# Nanobody variants against a DUF3224 domain-containing protein

The target was a DUF3224 domain-containing protein from Pseudomonadota.

Target sequence: MQAKGTFDVQLPVHSVAPGTEAAQLSRKAIHKTFQGDLVANSLGEMLASLSTIPGSAGYVAMERVEGNLAGRPGSFVLMHFGIMDRGQRTLTIQVVPDSGTGELEGLSGTMEIDIRDGQHFYLFNYQLMPTR

Starting nanobody, numbered sequentially rather than by an antibody scheme: QVQLVETGGGLVQPGGSLRLSCTASGFTFSQSIMTWYRQAPGKQRELVAVIDSNYDLTNYTDSVRGRFTISRDNTKNMVYLQMNSLKPEDTAVYYCNVYGSSSWGQGTQVTVSS

This is the structural model for those sequences.
Amino acid sequence: MQAKGTFDVQLPVHSVAPGTEAAQLSRKAIHKTFQGDLVANSLGEMLASLSTIPGSAGYVAMERVEGNLAGRPGSFVLMHFGIMDRGQRTLTIQVVPDSGTGELEGLSGTMEIDIRDGQHFYLFNYQLMPTR
Amino acid sequence: QVQLVETGGGLVQPGGSLRLSCTASGFTFSQSIMTWYRQAPGKQRELVAVIDSNYDLTNYTDSVRGRFTISRDNTKNMVYLQMNSLKPEDTAVYYCNVYGSSSWGQGTQVTVSS
Repeated sequence: MQAKGTFDVQLPVHSVAPGTEAAQLSRKAIHKTFQGDLVANSLGEMLASLSTIPGSAGYVAMERVEGNLAGRPGSFVLMHFGIMDRGQRTLTIQVVPDSGTGELEGLSGTMEIDIRDGQHFYLFNYQLMPTR
Repeated sequence: QVQLVETGGGLVQPGGSLRLSCTASGFTFSQSIMTWYRQAPGKQRELVAVIDSNYDLTNYTDSVRGRFTISRDNTKNMVYLQMNSLKPEDTAVYYCNVYGSSSWGQGTQVTVSS
């Protein structure tokens, strides 16, 4: 099954964990609003490192999405693993196993993001497995 | 075609502050990684600061960390360098650039002298 649309995102800066400042990592909150086939909001966190070699970076993130997926109310968690290696980007976004709630119990899937002209587009490829 | 115009340089005493600006055109600014470099006479151009395209993540060379701040305004296609607690060793021509480009602006001279 496929769901597609857009999202708006805000990434407020937060302090890293006390005692870890010397690692010089970046921490940001995630606030998203999804439109289209997924009508939802999410809250999450991002931990990132941008290299002093331009074009190289990495981030991880977790976000809880709550709302309606193609007419099904519930929530789920997405995990992100993103790399930029001297300009070459890869990004994996997956549903955390068994994180689906409500009518989204048994949800699994992957999400792709495309950014065009400052707009964020998503394509969510998902399955709903029968639950017990 | 990439065009970069740096402004805001000048003569300042040690401990002073300057804000550099860069107007950028000829590429999709909001999707670009922007940088500041500097070059002192007789030295190689060195990275000063970098800001990413998607998350406004930043990094700095160690000699300026805590004193300089890179920022961007995607609505104006501008990148900035706020320079505080300036030292004589910060004296250089400062250049902005976009990752992947070999095109450079004229730069802006920063001179820190007592």

All structures and binding effects described here were computed, not measured.

## CDR2 and the target's strands

The first variant, Y55L/L57F, ranked far lower than the starting design, which served as the reference. Nanobody Y55 had rested against target L11, M46 and Y59, hydrogen bonding to that tyrosine and, through its backbone, to target K28. Nanobody L57 had covered target K28, A48 and L50. The variant could not be placed reliably, so the lost tyrosine and the added bulk at 57 were both suspects.

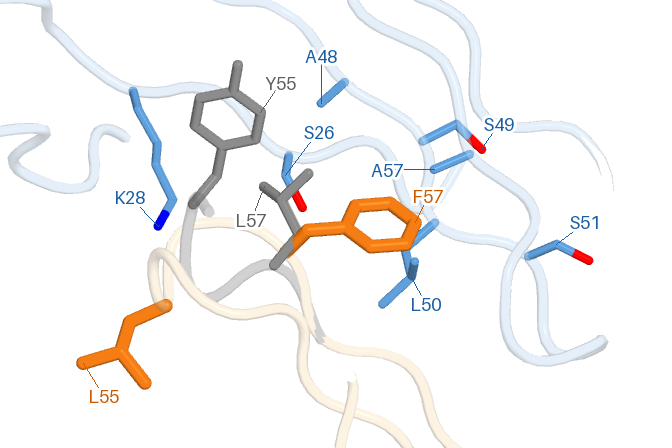
Y55L/L57F overlaid on the reference pose near target K28, A48 and L50, with old side chains gray, new ones orange and target residues blue. In every panel, a dashed line is a polar contact in that particular model; the text follows the consensus of the predictions, so the two can differ.

L57D alone also ranked far below the reference, with no dependable binding geometry. The leucine had met target A48, L50 and presumably the hydrocarbon stem of K28. A carboxylate there would probably be costly to strip of water, even with a lysine nearby.

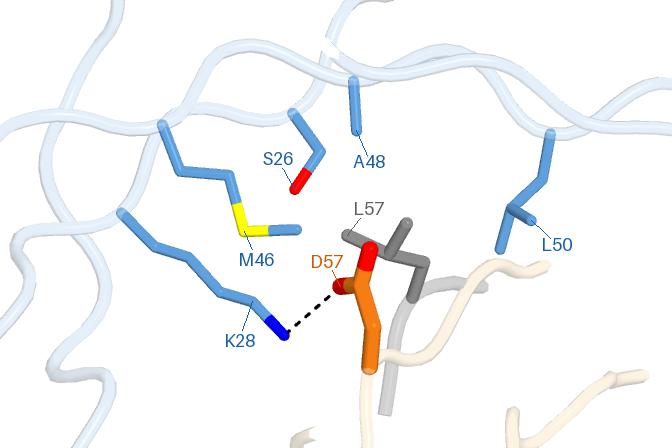
L57D beside target K28, A48 and L50.

I51V/N54S was expected to be a much weaker binder. Nanobody I51 had only grazed target L50, while N54 lay against target I115. Both side chains became smaller, but without a trustworthy model of the complex I could not tell which mattered.

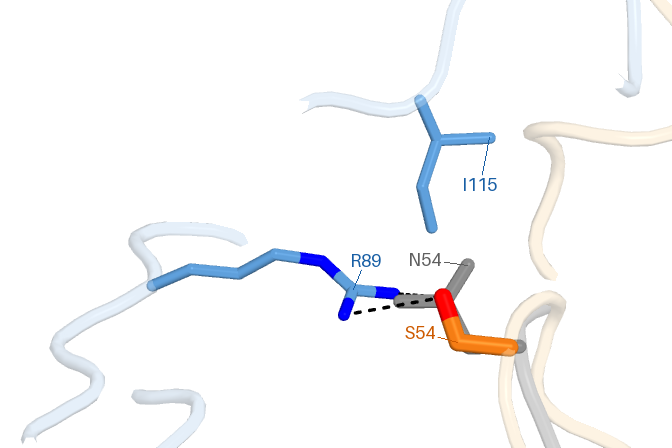
The N54S mutation with target R89 and I115.

I51F/S53E ranked far lower too, and its position on the target was uncertain. Nanobody S53 had hydrogen bonded to target R89, so glutamate might have seemed a natural partner. Either its length or the ring at 51 could have distorted the loop.

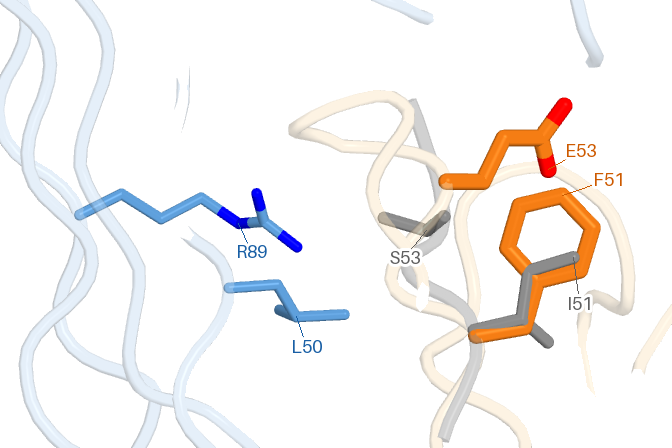
I51F/S53E superimposed on the reference pose, with target L50 and R89.

With Y55R, the nanobody was expected to bind much more weakly, and no convincing complex emerged. This mutation isolated the tyrosine. Arginine can donate hydrogen bonds, but it would bring a flexible, charged chain to the largely nonpolar patch of target L11, M46 and Y59, close to the positive K28.

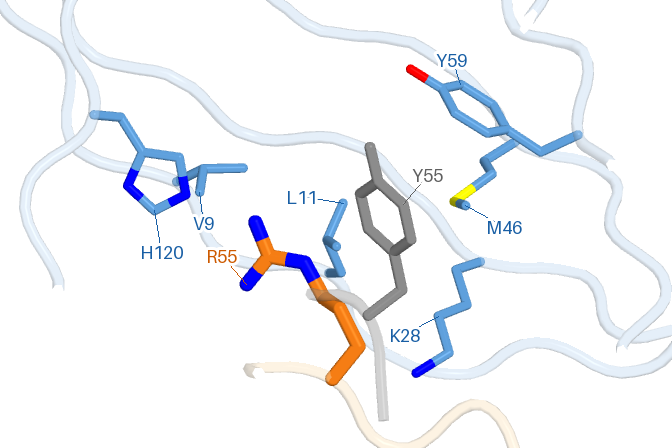
Y55R laid over the reference pose among target L11, K28, M46 and Y59.

D52A/L57F fell far below the reference in rank and gave no reliable placement. Nanobody D52 and L57 had both leaned on target L50. Phenylalanine at 57 had now appeared in two poor variants, suggesting limited room, though it was never tested alone.

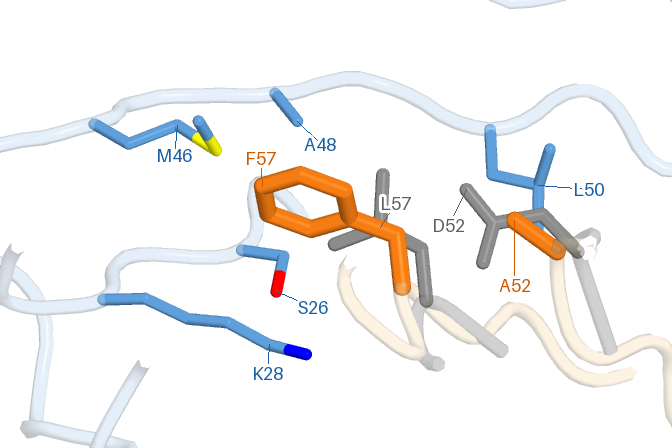
D52A/L57F near target K28, A48 and L50.

## CDR1, CDR3 and the neighboring CDR2 positions

I33N/Y99G ranked lower, leaving the binding mode unresolved. Nanobody I33 had contacted target M84. Nanobody Y99 had lain across target loop residues P54, G55, R86 and G87, with a hydrogen bond to the R86 backbone. Together the mutations removed much nonpolar surface, a plausible cause of the decline.

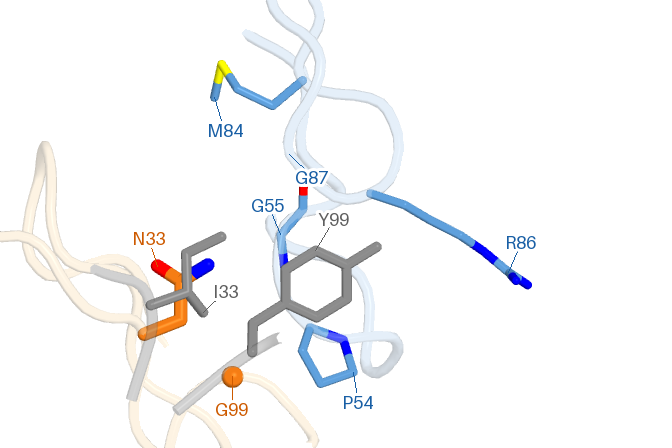
I33N/Y99G with target P54, G55, M84, R86 and G87.

Y99W was expected to be a weaker binder than the reference, and it too lacked a dependable model. Aromatic character alone was therefore not enough. The larger indole may have fitted poorly against the target's P54–G55 and R86–G87 loops.

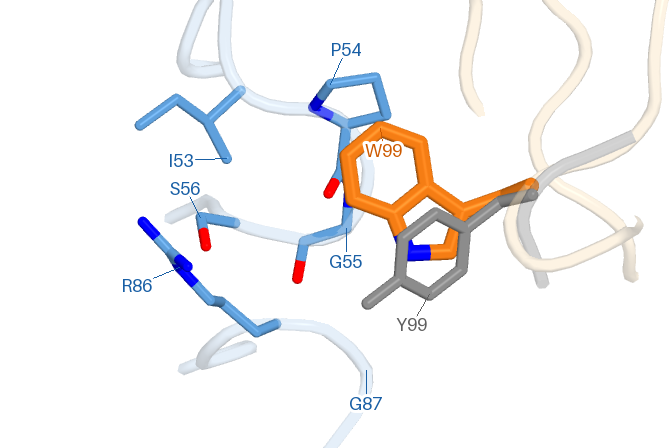
Y99W overlaid on the reference pose beside target P54, G55, R86 and G87.

I33L/N54S ranked lower as well, with no settled orientation on the target. Leucine kept the hydrophobicity facing target M84 but moved the branch point, while serine shortened the side chain facing target I115. N54S had again accompanied a loss, although never on its own.

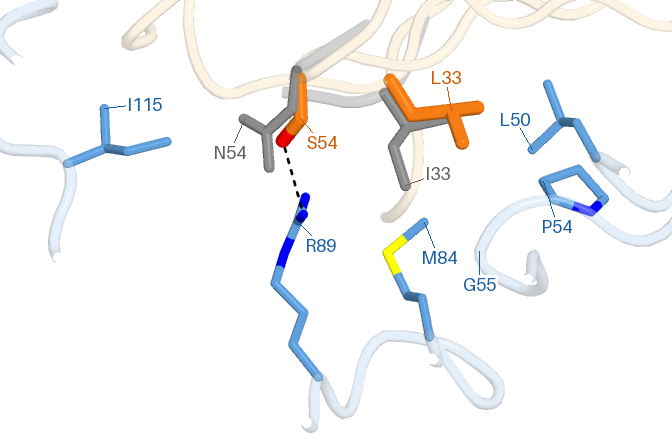
I33L/N54S near target M84 and I115.

For S53R, the prediction was a much weaker binder that could not be positioned with confidence. A small hydrogen-bonding partner of target R89 had become another arginine. Charge repulsion was plausible, but so was crowding, since the variant carrying glutamate here had also fared badly.

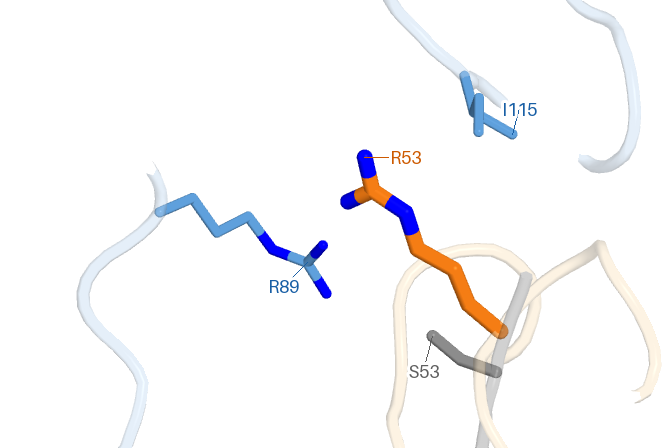
S53R with target R89 and I115.

Y55M ranked far lower and yielded no credible complex. Methionine should be chemically compatible with target L11 and M46, yet it has neither a flat ring nor a hydroxyl for target Y59. I inferred that this site needed more than hydrophobicity.

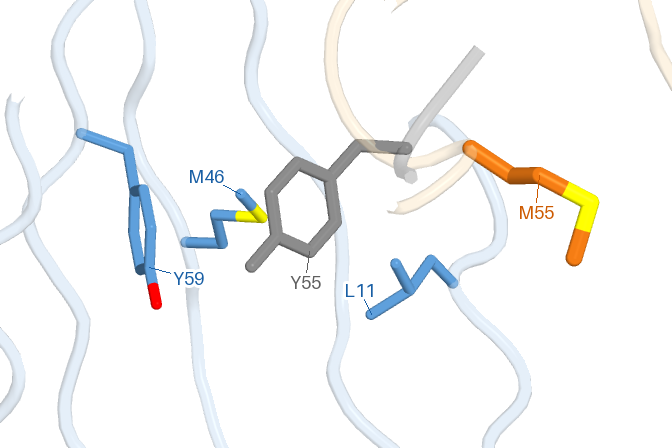
Y55M facing target L11, M46 and Y59.

F29S/Y99F ranked higher and became the reference. Nanobody F29 had made no persistent contact, whereas S29 met target R116 and D117 and hydrogen bonded to the D117 backbone. Nanobody F99 kept the tyrosine's contacts with both target loops, giving up the hydrogen bond to R86. Framework L47 also reached target P54.

Elsewhere, the hydrogen bonds from nanobody Q31 to target I115, S53 to target R89 and Y55 to target K28 disappeared, so they were apparently dispensable. The gain could not be assigned to either mutation alone.

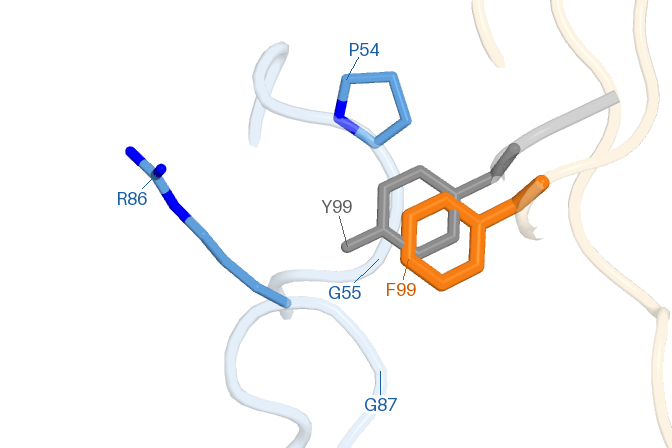
The Y99F mutation against target P54, G55, R86 and G87.

S29A, made on this new reference, ranked lower. The alanine only brushed target D117, losing the hydrogen bond and the contact with target R116. Since the two side chains differ by just a hydroxyl, that group seemed to be useful beside this target loop.

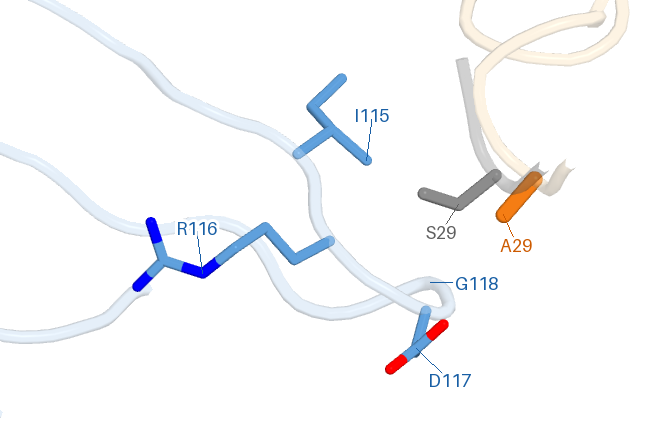
S29A beside target R116 and D117.

S29A/Y55P was expected to be a far weaker binder, and its placement was unreliable. Besides losing the serine hydroxyl, it removed the nanobody ring that lay on target M46 and Y59. The drop exceeded that for S29A alone, implicating the proline, which may also have strained CDR2.

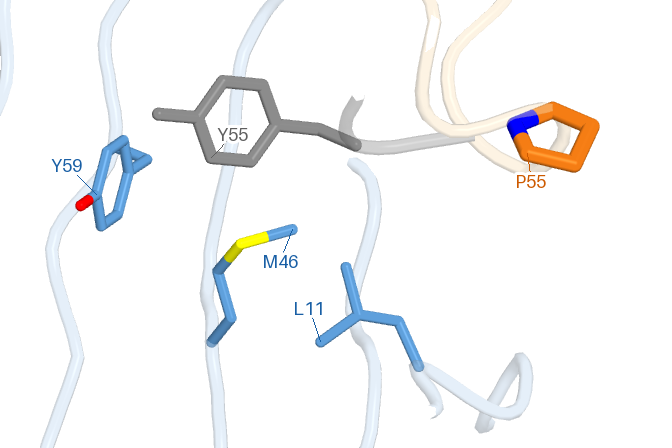
Y55P superimposed on the reference pose, with target L11, M46 and Y59.

S30K ranked about the same as the reference and was not kept. Nanobody S30 had no lasting contact, and the lysine made only a glancing one with target R89. The side chain probably pointed mostly into solvent.

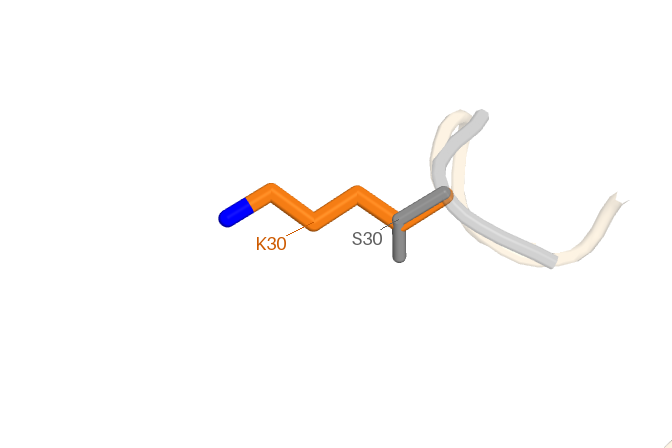
S30K, with no target residue near enough to be drawn.

G100D was expected to be a stronger binder and was carried forward as the reference. Neither glycine nor aspartate touched the target consistently, so contacts did not explain the gain. Aspartate might have stiffened CDR3 next to F99, or offered a distant attraction to the target's arginines.

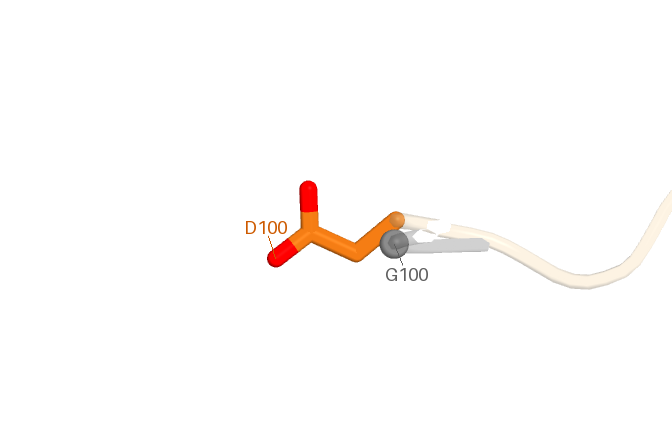
G100D, with no target residue within drawing range.

I33G/F99N ranked far lower, and no well-defined complex was obtained. It deleted the nanobody side chain touching target M84 and replaced the ring over target P54, G55, R86 and G87 with a small amide. As with I33N/Y99G, lost nonpolar coverage was the likely problem, though the two positions could not be separated.

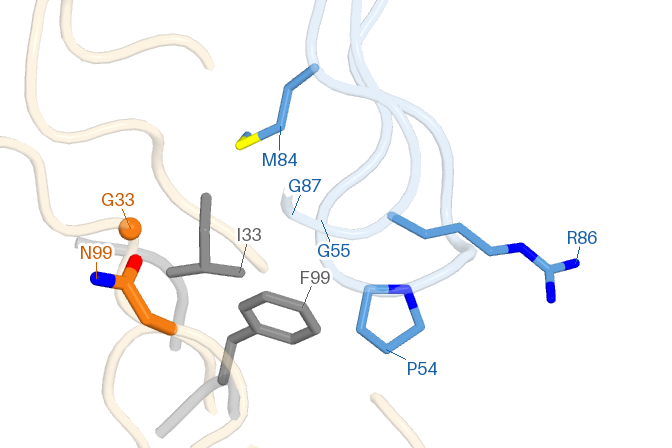
I33G/F99N near target P54, G55, M84, R86 and G87.

## The surface around target L50 and P54

V50I/D52E ranked higher than the reference and replaced it. Nanobody I50 kept the valine's contact with target L50 and extended to target P54. Nanobody E52 lay against target L50, as the aspartate had, and I33 gained a contact with target G55. Each mutation added one carbon, and together they may have filled this nonpolar surface more snugly.

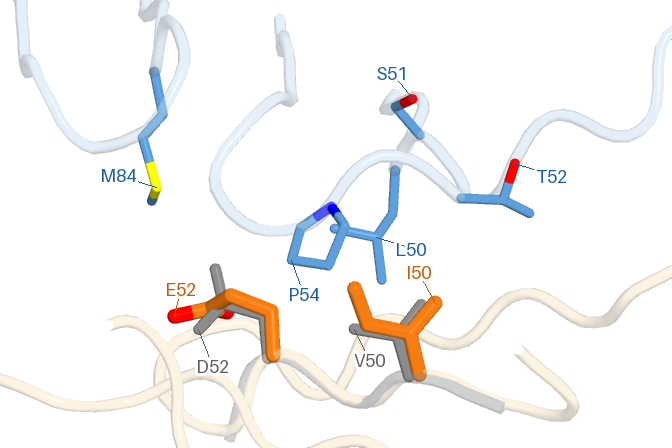
V50I/D52E with target L50, T52, P54 and M84.

## The interface as a whole

The best design overall carried F29S/V50I/D52E/Y99F/G100D and ranked far higher than the start, with a confidently modelled interface.

Final sequence: QVQLVETGGGLVQPGGSLRLSCTASGFTSSQSIMTWYRQAPGKQRELVAIIESNYDLTNYTDSVRGRFTISRDNTKNMVYLQMNSLKPEDTAVYYCNVFDSSSWGQGTQVTVSS

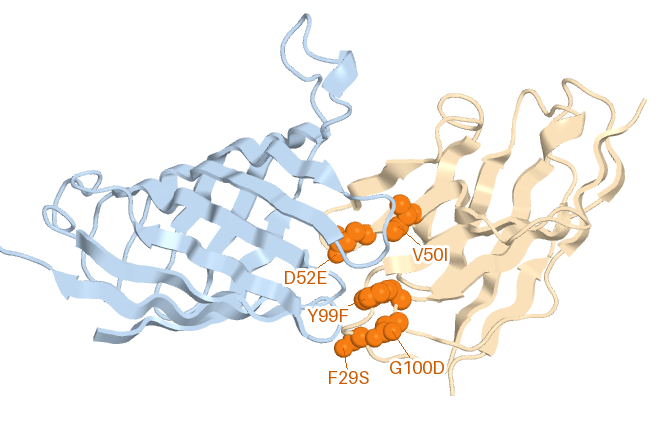
The final complex, with the target pale blue, the nanobody pale orange and the side chains that differ from the start as orange spheres.

The predictions favored a largely nonpolar core. Nanobody position 55 called for tyrosine against target L11, M46 and Y59, and position 57 for leucine over target A48 and L50. Isoleucine at 50 and glutamate at 52, tested together, suited target L50. The target's P54–G55 loop was covered by nanobody I33, T35, L47, I50 and F99. Position 99 appeared to prefer a single aromatic ring, with no need for a hydroxyl.

Around that core, the final model had hydrogen bonds from nanobody S32 and the S30 backbone to target R89, from the D56 backbone to target K28, and from N59 to the backbone of target L50. Serine was favored over alanine at nanobody position 29, although its contact with target D117 was not evident in the final model. Aspartate was favored over glycine at 100 without a direct contact.

The clearest things to avoid in the nanobody were replacing Y55, aspartate at 57, arginine at 53 and tryptophan at 99. On the weaker evidence of paired mutations, the predictions also favored keeping I33, I51 and N54 and avoiding a bulky ring at 57.